Mutations in a minibinder against a Treponema HAD superfamily hydrolase

The target was a HAD superfamily hydrolase (TIGR01509 family) from Treponema.

Target sequence: MKKSILDGIKCAVFDMDGTILDSMTMWHTIADKYLMSIGKTPREDLWDNVKRLNMVETAEYFISDYGVEKTVEEIGIEVEKLIMKFYAESLQLKEGAEDFLRELNERKIPCVLATATERSCVLACMKRLDCEKYFSHIITCLDLNTSKSQPLIFEESARRCGAKPEESLVFEDALHAIRTAKKAGFKVCAVYDASNEELTEPPLTDWERILKLCDVNCKNLTELL

Starting binder, 63 residues: MKKKSNKKLLKKLIKLFDRFFLKREGSYGEKQRIRFIKYAKRKLSEEDFEEFLKYVKEELKKR

Folding the sequences together gives this model.
Amino acid sequence: MKKSILDGIKCAVFDMDGTILDSMTMWHTIADKYLMSIGKTPREDLWDNVKRLNMVETAEYFISDYGVEKTVEEIGIEVEKLIMKFYAESLQLKEGAEDFLRELNERKIPCVLATATERSCVLACMKRLDCEKYFSHIITCLDLNTSKSQPLIFEESARRCGAKPEESLVFEDALHAIRTAKKAGFKVCAVYDASNEELTEPPLTDWERILKLCDVNCKNLTELL
Amino acid sequence: MKKKSNKKLLKKLIKLFDRFFLKREGSYGEKQRIRFIKYAKRKLSEEDFEEFLKYVKEELKKR
Repeated sequence: MKKSILDGIKCAVFDMDGTILDSMTMWHTIADKYLMSIGKTPREDLWDNVKRLNMVETAEYFISDYGVEKTVEEIGIEVEKLIMKFYAESLQLKEGAEDFLRELNERKIPCVLATATERSCVLACMKRLDCEKYFSHIITCLDLNTSKSQPLIFEESARRCGAKPEESLVFEDALHAIRTAKKAGFKVCAVYDASNEELTEPPLTDWERILKLCDVNCKNLTELL
Repeated sequence: MKKKSNKKLLKKLIKLFDRFFLKREGSYGEKQRIRFIKYAKRKLSEEDFEEFLKYVKEELKKR
């Protein structure tokens, strides 16, 4: 009988965006959707011009190149409201995510949602999707005043389940978070997201670097069952 | 030509950092914060950027 990565785990720690939630497309198209929402027509080169900009630089680009008659601060606030609207009204789980969460709950494996996303967005989204029930704990980086460059959110998730890092499995899509979790002694399942085809650290894509670190990987979480 | 100190700009960038970047996290949020720090370095004098960076480091330690 084949040994599963799930055998013997006492705690499953899940990232939200790009792991169980199909939200990275929203992040890649938020500029388009914002411009359309204020009556502008996005050009085909929009992503190429904004993909490496921060929000302030993106707002400046909207002002200069699209004639947006708003301040940087107003644009930032409006984009944040649009992001919240996506969480509250439209973002969907990745294929197989709910089935997987249901299966882990049937096996009595505690599941923790450990996310850098702001709590109000998380709760609005999880309640709408009727998925809050799958998690024994929902912990945000802001709750712990930390980031996923530090191991605290992963360690606290395991602690709340009465588990050690080596008894836990972290589900993540982000290279920096996977590095942190691995360094802290966690097993990691890397979940594919198309956003990982970026070259944060050339010459390899983020996904290629993730594959060298993770214990297992999947595109659909039910592959682990 | 070296940029001169501009405390009004420094205060504006600190306010923008607090409002839009300090609390953001995740892979996308972390990238956004790093990009903003680089942007601030391009906009500020060396003296003002050191002050900005000191502020950022102190606030991130509190997290």

All structures and binding effects were computed rather than measured.

The first trial introduced F20H/F21N into binder helix 1, where F20 had packed against target M55, E73, G76 and E80, and F21 against N54, M55 and V56. The pair presumably made the binder far inferior to the starting design. The variant could not be placed reliably, perhaps because polar side chains replaced two hydrophobic anchors.

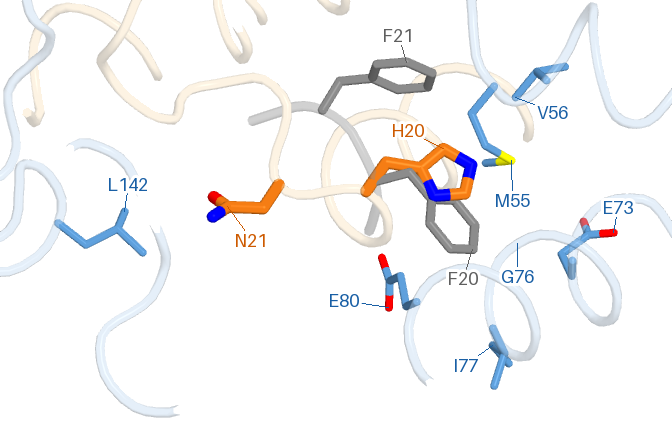
F20H/F21N overlaid on the earlier pose near target M55, V56 and E80, with old side chains gray, new ones orange and target residues blue. Only one of the repeated predictions is pictured each time, with dashes for its possible hydrogen bonds; the discussion ignores those that don't recur across predictions.

Next, R24K was examined, at a binder loop residue resting against target W27. Predicted binding was greatly diminished. No dependable pose emerged, and the contacts did not explain why so conservative a change mattered in this background.

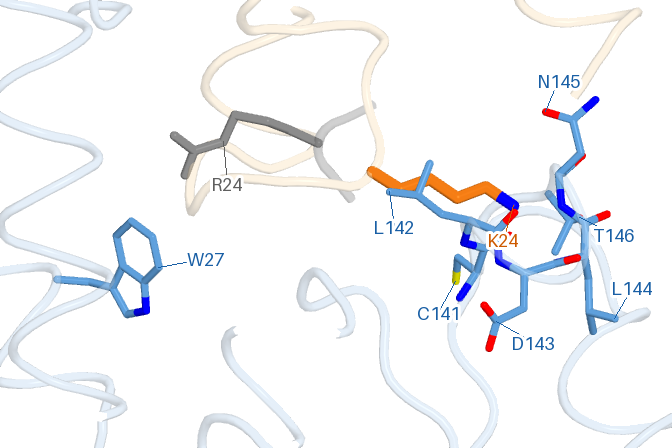
R24K overlaid on the earlier pose near target W27 and L142.

The third trial assessed L16V/Y28M/R35L. Binder L16 had touched target V56 and E73, Y28 had touched W27, and R35 had hydrogen-bonded to the backbone of K51 through N54. Modelled binding was much weaker than that of the starting design, and the pose was uncertain. Leucine cannot make side-chain hydrogen bonds, although any of the three mutations could have contributed.

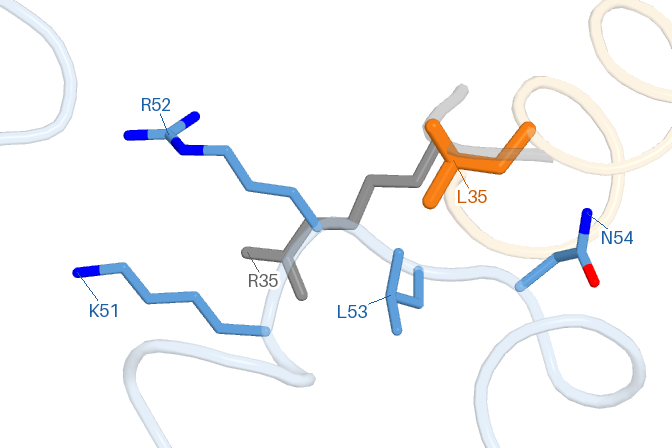
R35L beside target K51, R52, L53 and N54.

In G29W/E59K/K62E, binder G29 and E59 had lacked steady contacts, while K62 had formed a backbone hydrogen bond with target N145. Predicted recognition of the target was better, and this became the working design. W29 packed against target W27 and M55, K59 made no steady contact, and E62 only grazed N145. Binder R24 gained packing on target E80, while E30 lost its hydrogen bond to H176. The added hydrophobic contact was a plausible cause, but G29W was not tested alone.

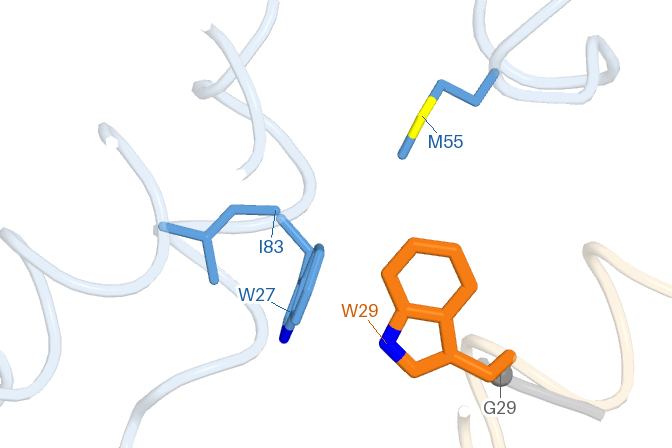
G29W beside target W27, M55 and I83.

R19N/R24Y/E30D replaced both binder arginines that formed salt bridges with target E80, along with a glutamate that brushed H176. The mutations presumably left the binder inferior to the working design. N19 hardly reached E80, Y24 packed on target I83, Y87 and T117, and D30 hydrogen-bonded to H176. These new contacts, and a bridge from binder K23 to E80, apparently did not offset the losses.

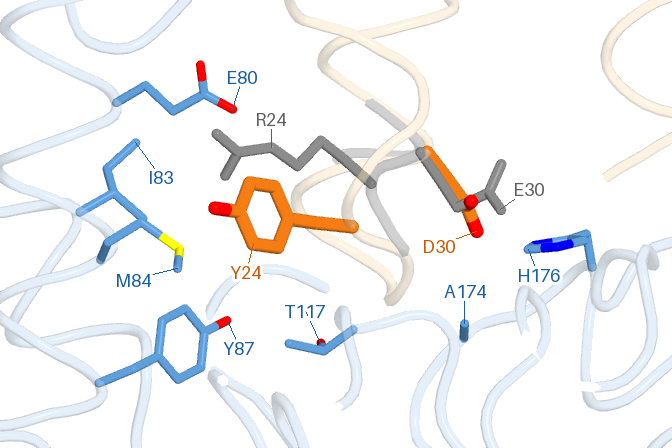
R24Y/E30D near target I83, Y87 and H176, with the old binder overlaid on the new pose.

R35A/R42Q was then examined. Binder R35 had gripped the target's K51–N54 loop, and R42 had paired with E57. Computed binding was sharply diminished. A35 retained contact only with N54, and Q42 had no steady partner, suggesting a need for the reach or charge of at least one arginine.

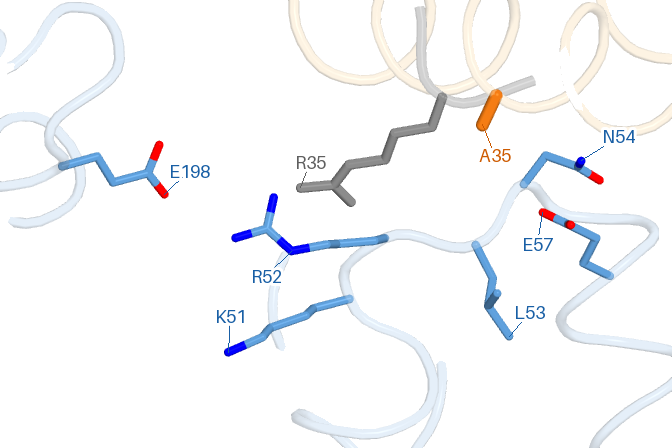
R35A beside target K51, R52, L53 and N54.

The next variant was K15S/F21S/E25M. Binder K15 had paired with target E73, F21 had packed on N54 and V56, and E25 on A116, C141 and S147. Its predicted binding was far weaker than that of the working design, with no settled pose. A lost charge pair and lost aromatic bulk were possible, inseparable causes.

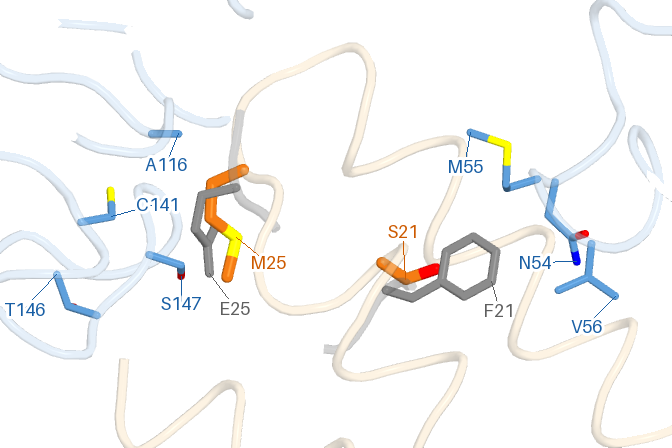
E25M and F21S near target V56, A116 and C141.

R24A/E62K removed binder R24's salt bridge to target E80 and restored lysine at a position that scarcely touched N145. Modelled recognition was poorer. A24 made no steady contact, whereas K62 regained its backbone hydrogen bond to N145, so the missing bridge was the likelier cause.

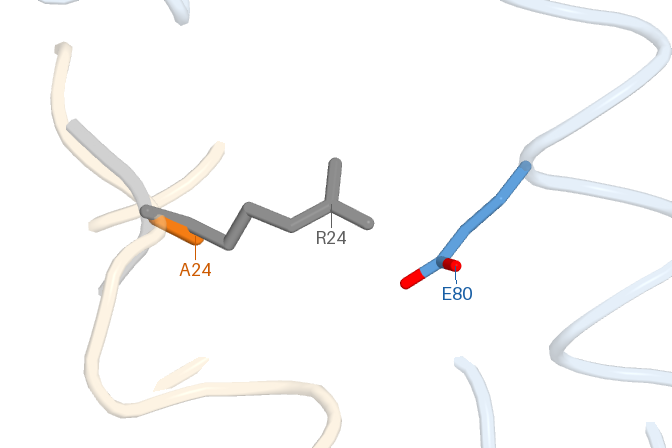
R24A beside target E80.

Y28L/F36Q altered two aromatics in binder helix 2, Y28 lying against target W27 and F36 against N54 and V56. This presumably made the binder far inferior to the working design. L28 packed on target M26 and W27, and Q36 hydrogen-bonded to N54 while still touching V56. However, binder Q32 and R35 each lost a hydrogen bond to the target backbone, so the aromatics may have helped seat the helix.

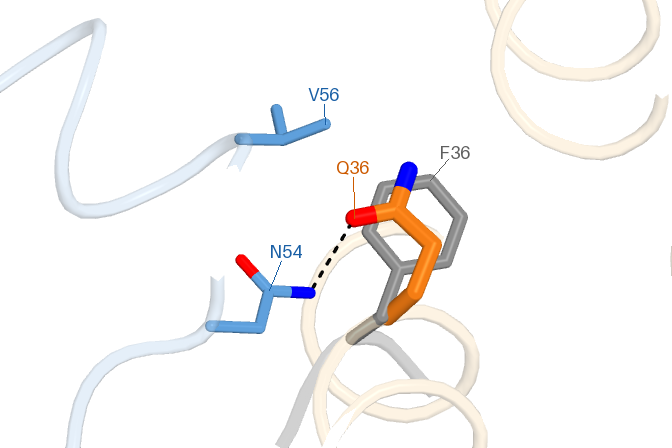
F36Q beside target N54 and V56.

F20Y was examined alone, at the binder phenylalanine lying among target M55, E73, G76, I77 and E80. Expected binding was strongly diminished, and no reliable complex was obtained. The site may have had no room or bonding partner for the added hydroxyl.

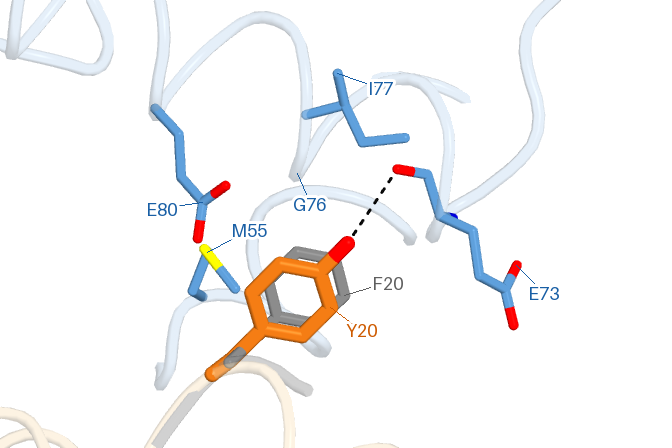
F20Y among target M55, E73, G76, I77 and E80.

The following trial assessed R35K/R42K, at the binder arginines engaging the target's K51–N54 loop and E57. Computed binding was much weaker than that of the working design. K35 kept most contacts but lost the hydrogen bond to the L53 backbone, and K42 did not hold E57. Charge alone seemed insufficient, perhaps because arginine reaches farther and offers more hydrogen-bond donors.

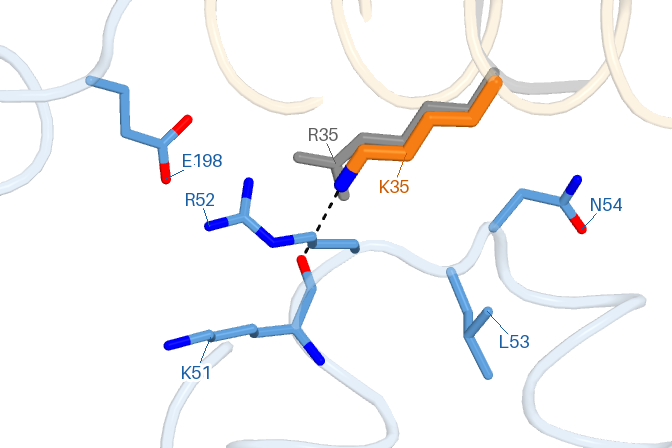
R35K beside target K51, R52, L53 and N54.

In E25F/G26W/F36S, binder E25 had packed on target A116, C141 and S147, G26 had skimmed A116, and F36 had covered N54 and V56. Predicted recognition was far poorer, and the binder's placement was unresolved. Two large rings may have crowded the loop, while serine offered V56 little packing.

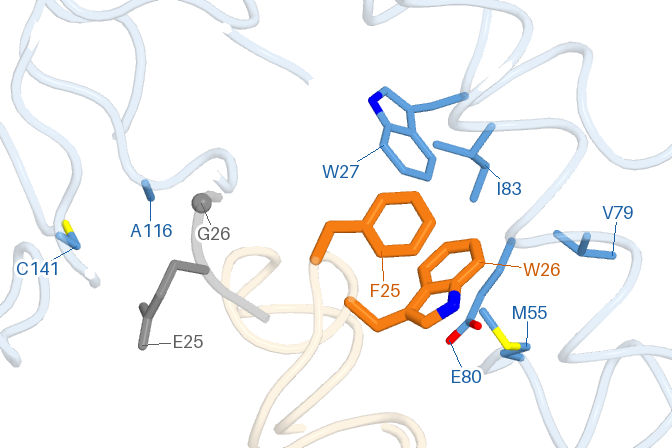
E25F/G26W overlaid on the earlier pose near target W27, A116 and C141.

F20L put an aliphatic side chain in place of the binder ring spanning target M55, E73, G76, I77 and E80. It presumably rendered the binder far inferior to the working design. L20 reached only E73 and G76, and binder R19 switched its salt bridge from E80 to E73. Leucine was probably too small to fill the site.

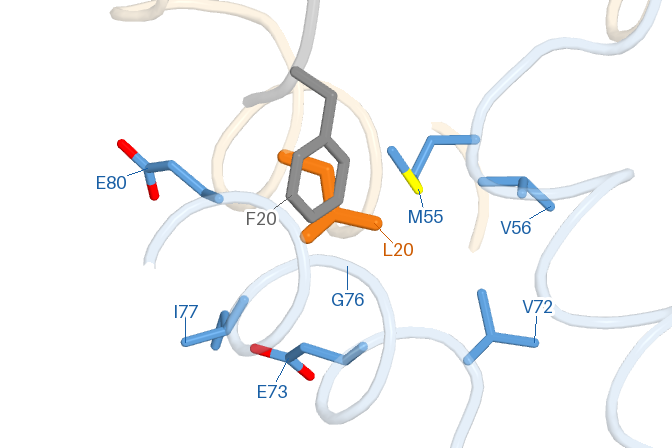
F20L near target M55, E73, G76 and E80.

R19G was examined next, at a binder residue paired with target E80. Modelled binding was severely diminished, leaving no trustworthy pose. Glycine cannot form that salt bridge and may also have destabilized helix 1.

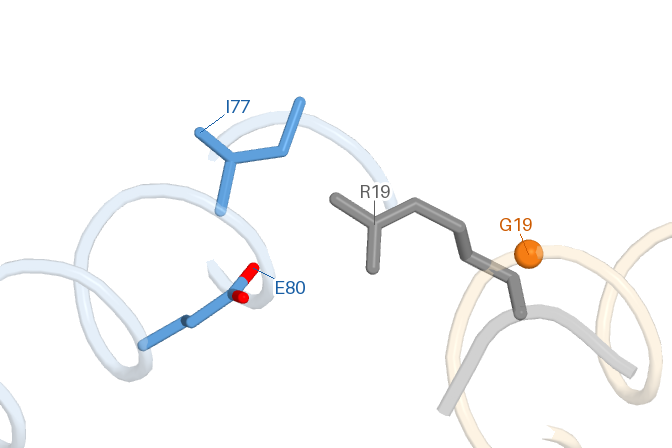
R19G beside target I77 and E80.

R24K/S27T was assessed with binder R24 bridging to target E80 and S27 lightly touching H176. Predicted binding was stronger than that of the working design, which it replaced. K24 kept the bridge, T27 brushed target A174 and H176, and binder Y39 lost packing on E60. These contacts did not explain the gain. R24K alone had fared badly when residue 24 faced target W27, so its effect probably depended on the accompanying mutations.

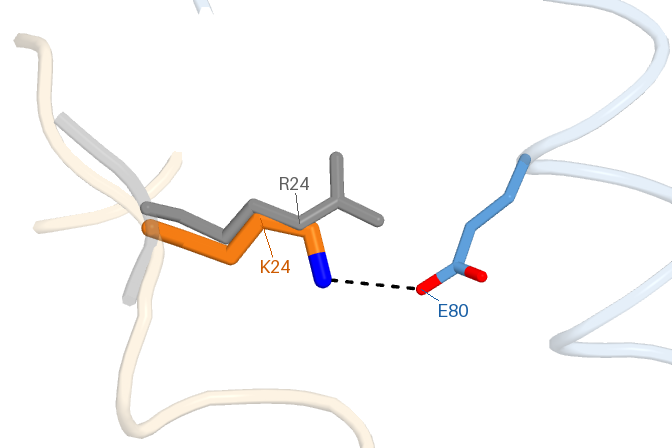
R24K beside target E80.

In K23R/T27S/Q32R, binder K23 had only grazed target L142, and T27 had grazed A174 and H176, whereas Q32 had hydrogen-bonded to the L53 and M55 backbone. Computed recognition was much poorer, without a well-defined pose. Arginine may have fitted badly in the glutamine's place, although it was not tested separately.

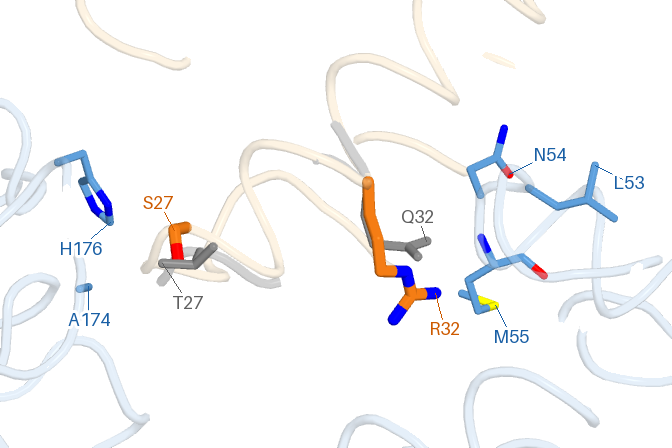
Q32R and T27S overlaid on the earlier pose near target L53, M55 and H176.

F20A/Y28L/Y39R removed three binder aromatics: F20 from its site around target G76, Y28 from W27, and Y39 from V56, E57 and a hydrogen bond with E60. The binder was presumably far inferior to the working design. It could not be positioned with certainty, consistent with a broad loss of packing.

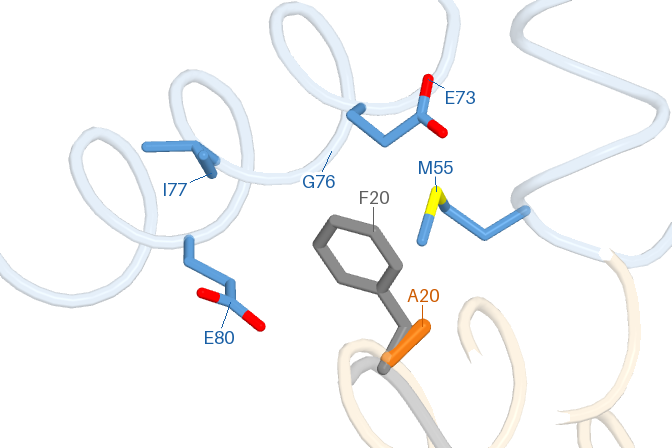
F20A overlaid on the earlier pose near target M55, G76 and I77.

E30R was examined at a binder residue in marginal contact with target S147 and H176. Predicted binding was enhanced, and the mutation was kept. R30 hydrogen-bonded to target S149 and packed on H176, while the binder's C-terminal contacts shifted around N145 and T146. Glutamate had made similar contacts in the starting design, so arginine's charge or length may also have mattered.

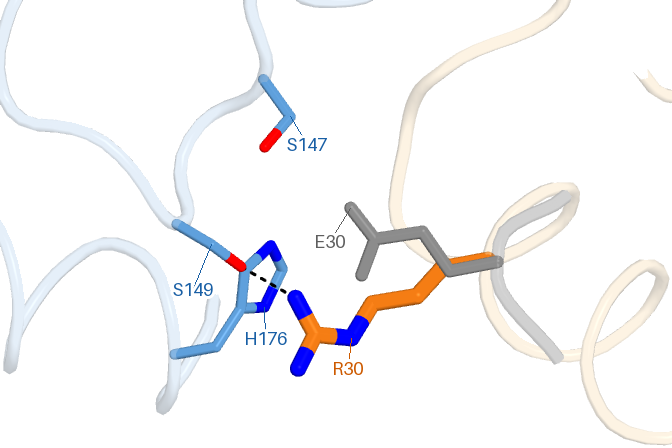
E30R beside target S147, S149 and H176.

This variant, carrying R24K/S27T/G29W/E30R/E59K/K62E, was the best overall. It had a confidently modelled interface and was predicted to bind far better than the starting design.

Final binder: MKKKSNKKLLKKLIKLFDRFFLKKEGTYWRKQRIRFIKYAKRKLSEEDFEEFLKYVKEKLKER

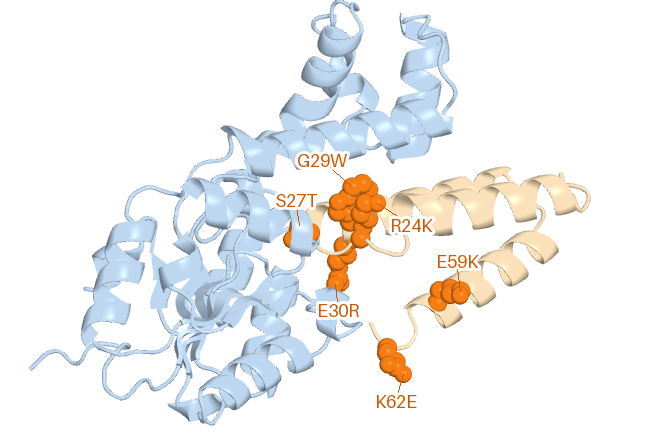
The final complex, with the target pale blue, the binder pale orange and side chains that differ from the start as orange spheres.

Overall, the predictions favored phenylalanine at binder position 20, where both tyrosine and leucine were costly, and positive charges at 19 and 24 facing target E80. They favored arginine at 30, against target S149 and H176. Evidence from combined mutations supported aromatics at binder 21, 36 and 39 around target V56 and at 28 against W27, with Q32 and R35 bonding to the target loop backbone and R42 pairing with E57. Binder W29 and T27 arrived in favorable combinations, although neither held a steady contact in the final model. The predictions argued against making the aromatic anchors smaller or more polar, shortening arginines 35 and 42 together, or placing bulky rings at loop positions 25 and 26.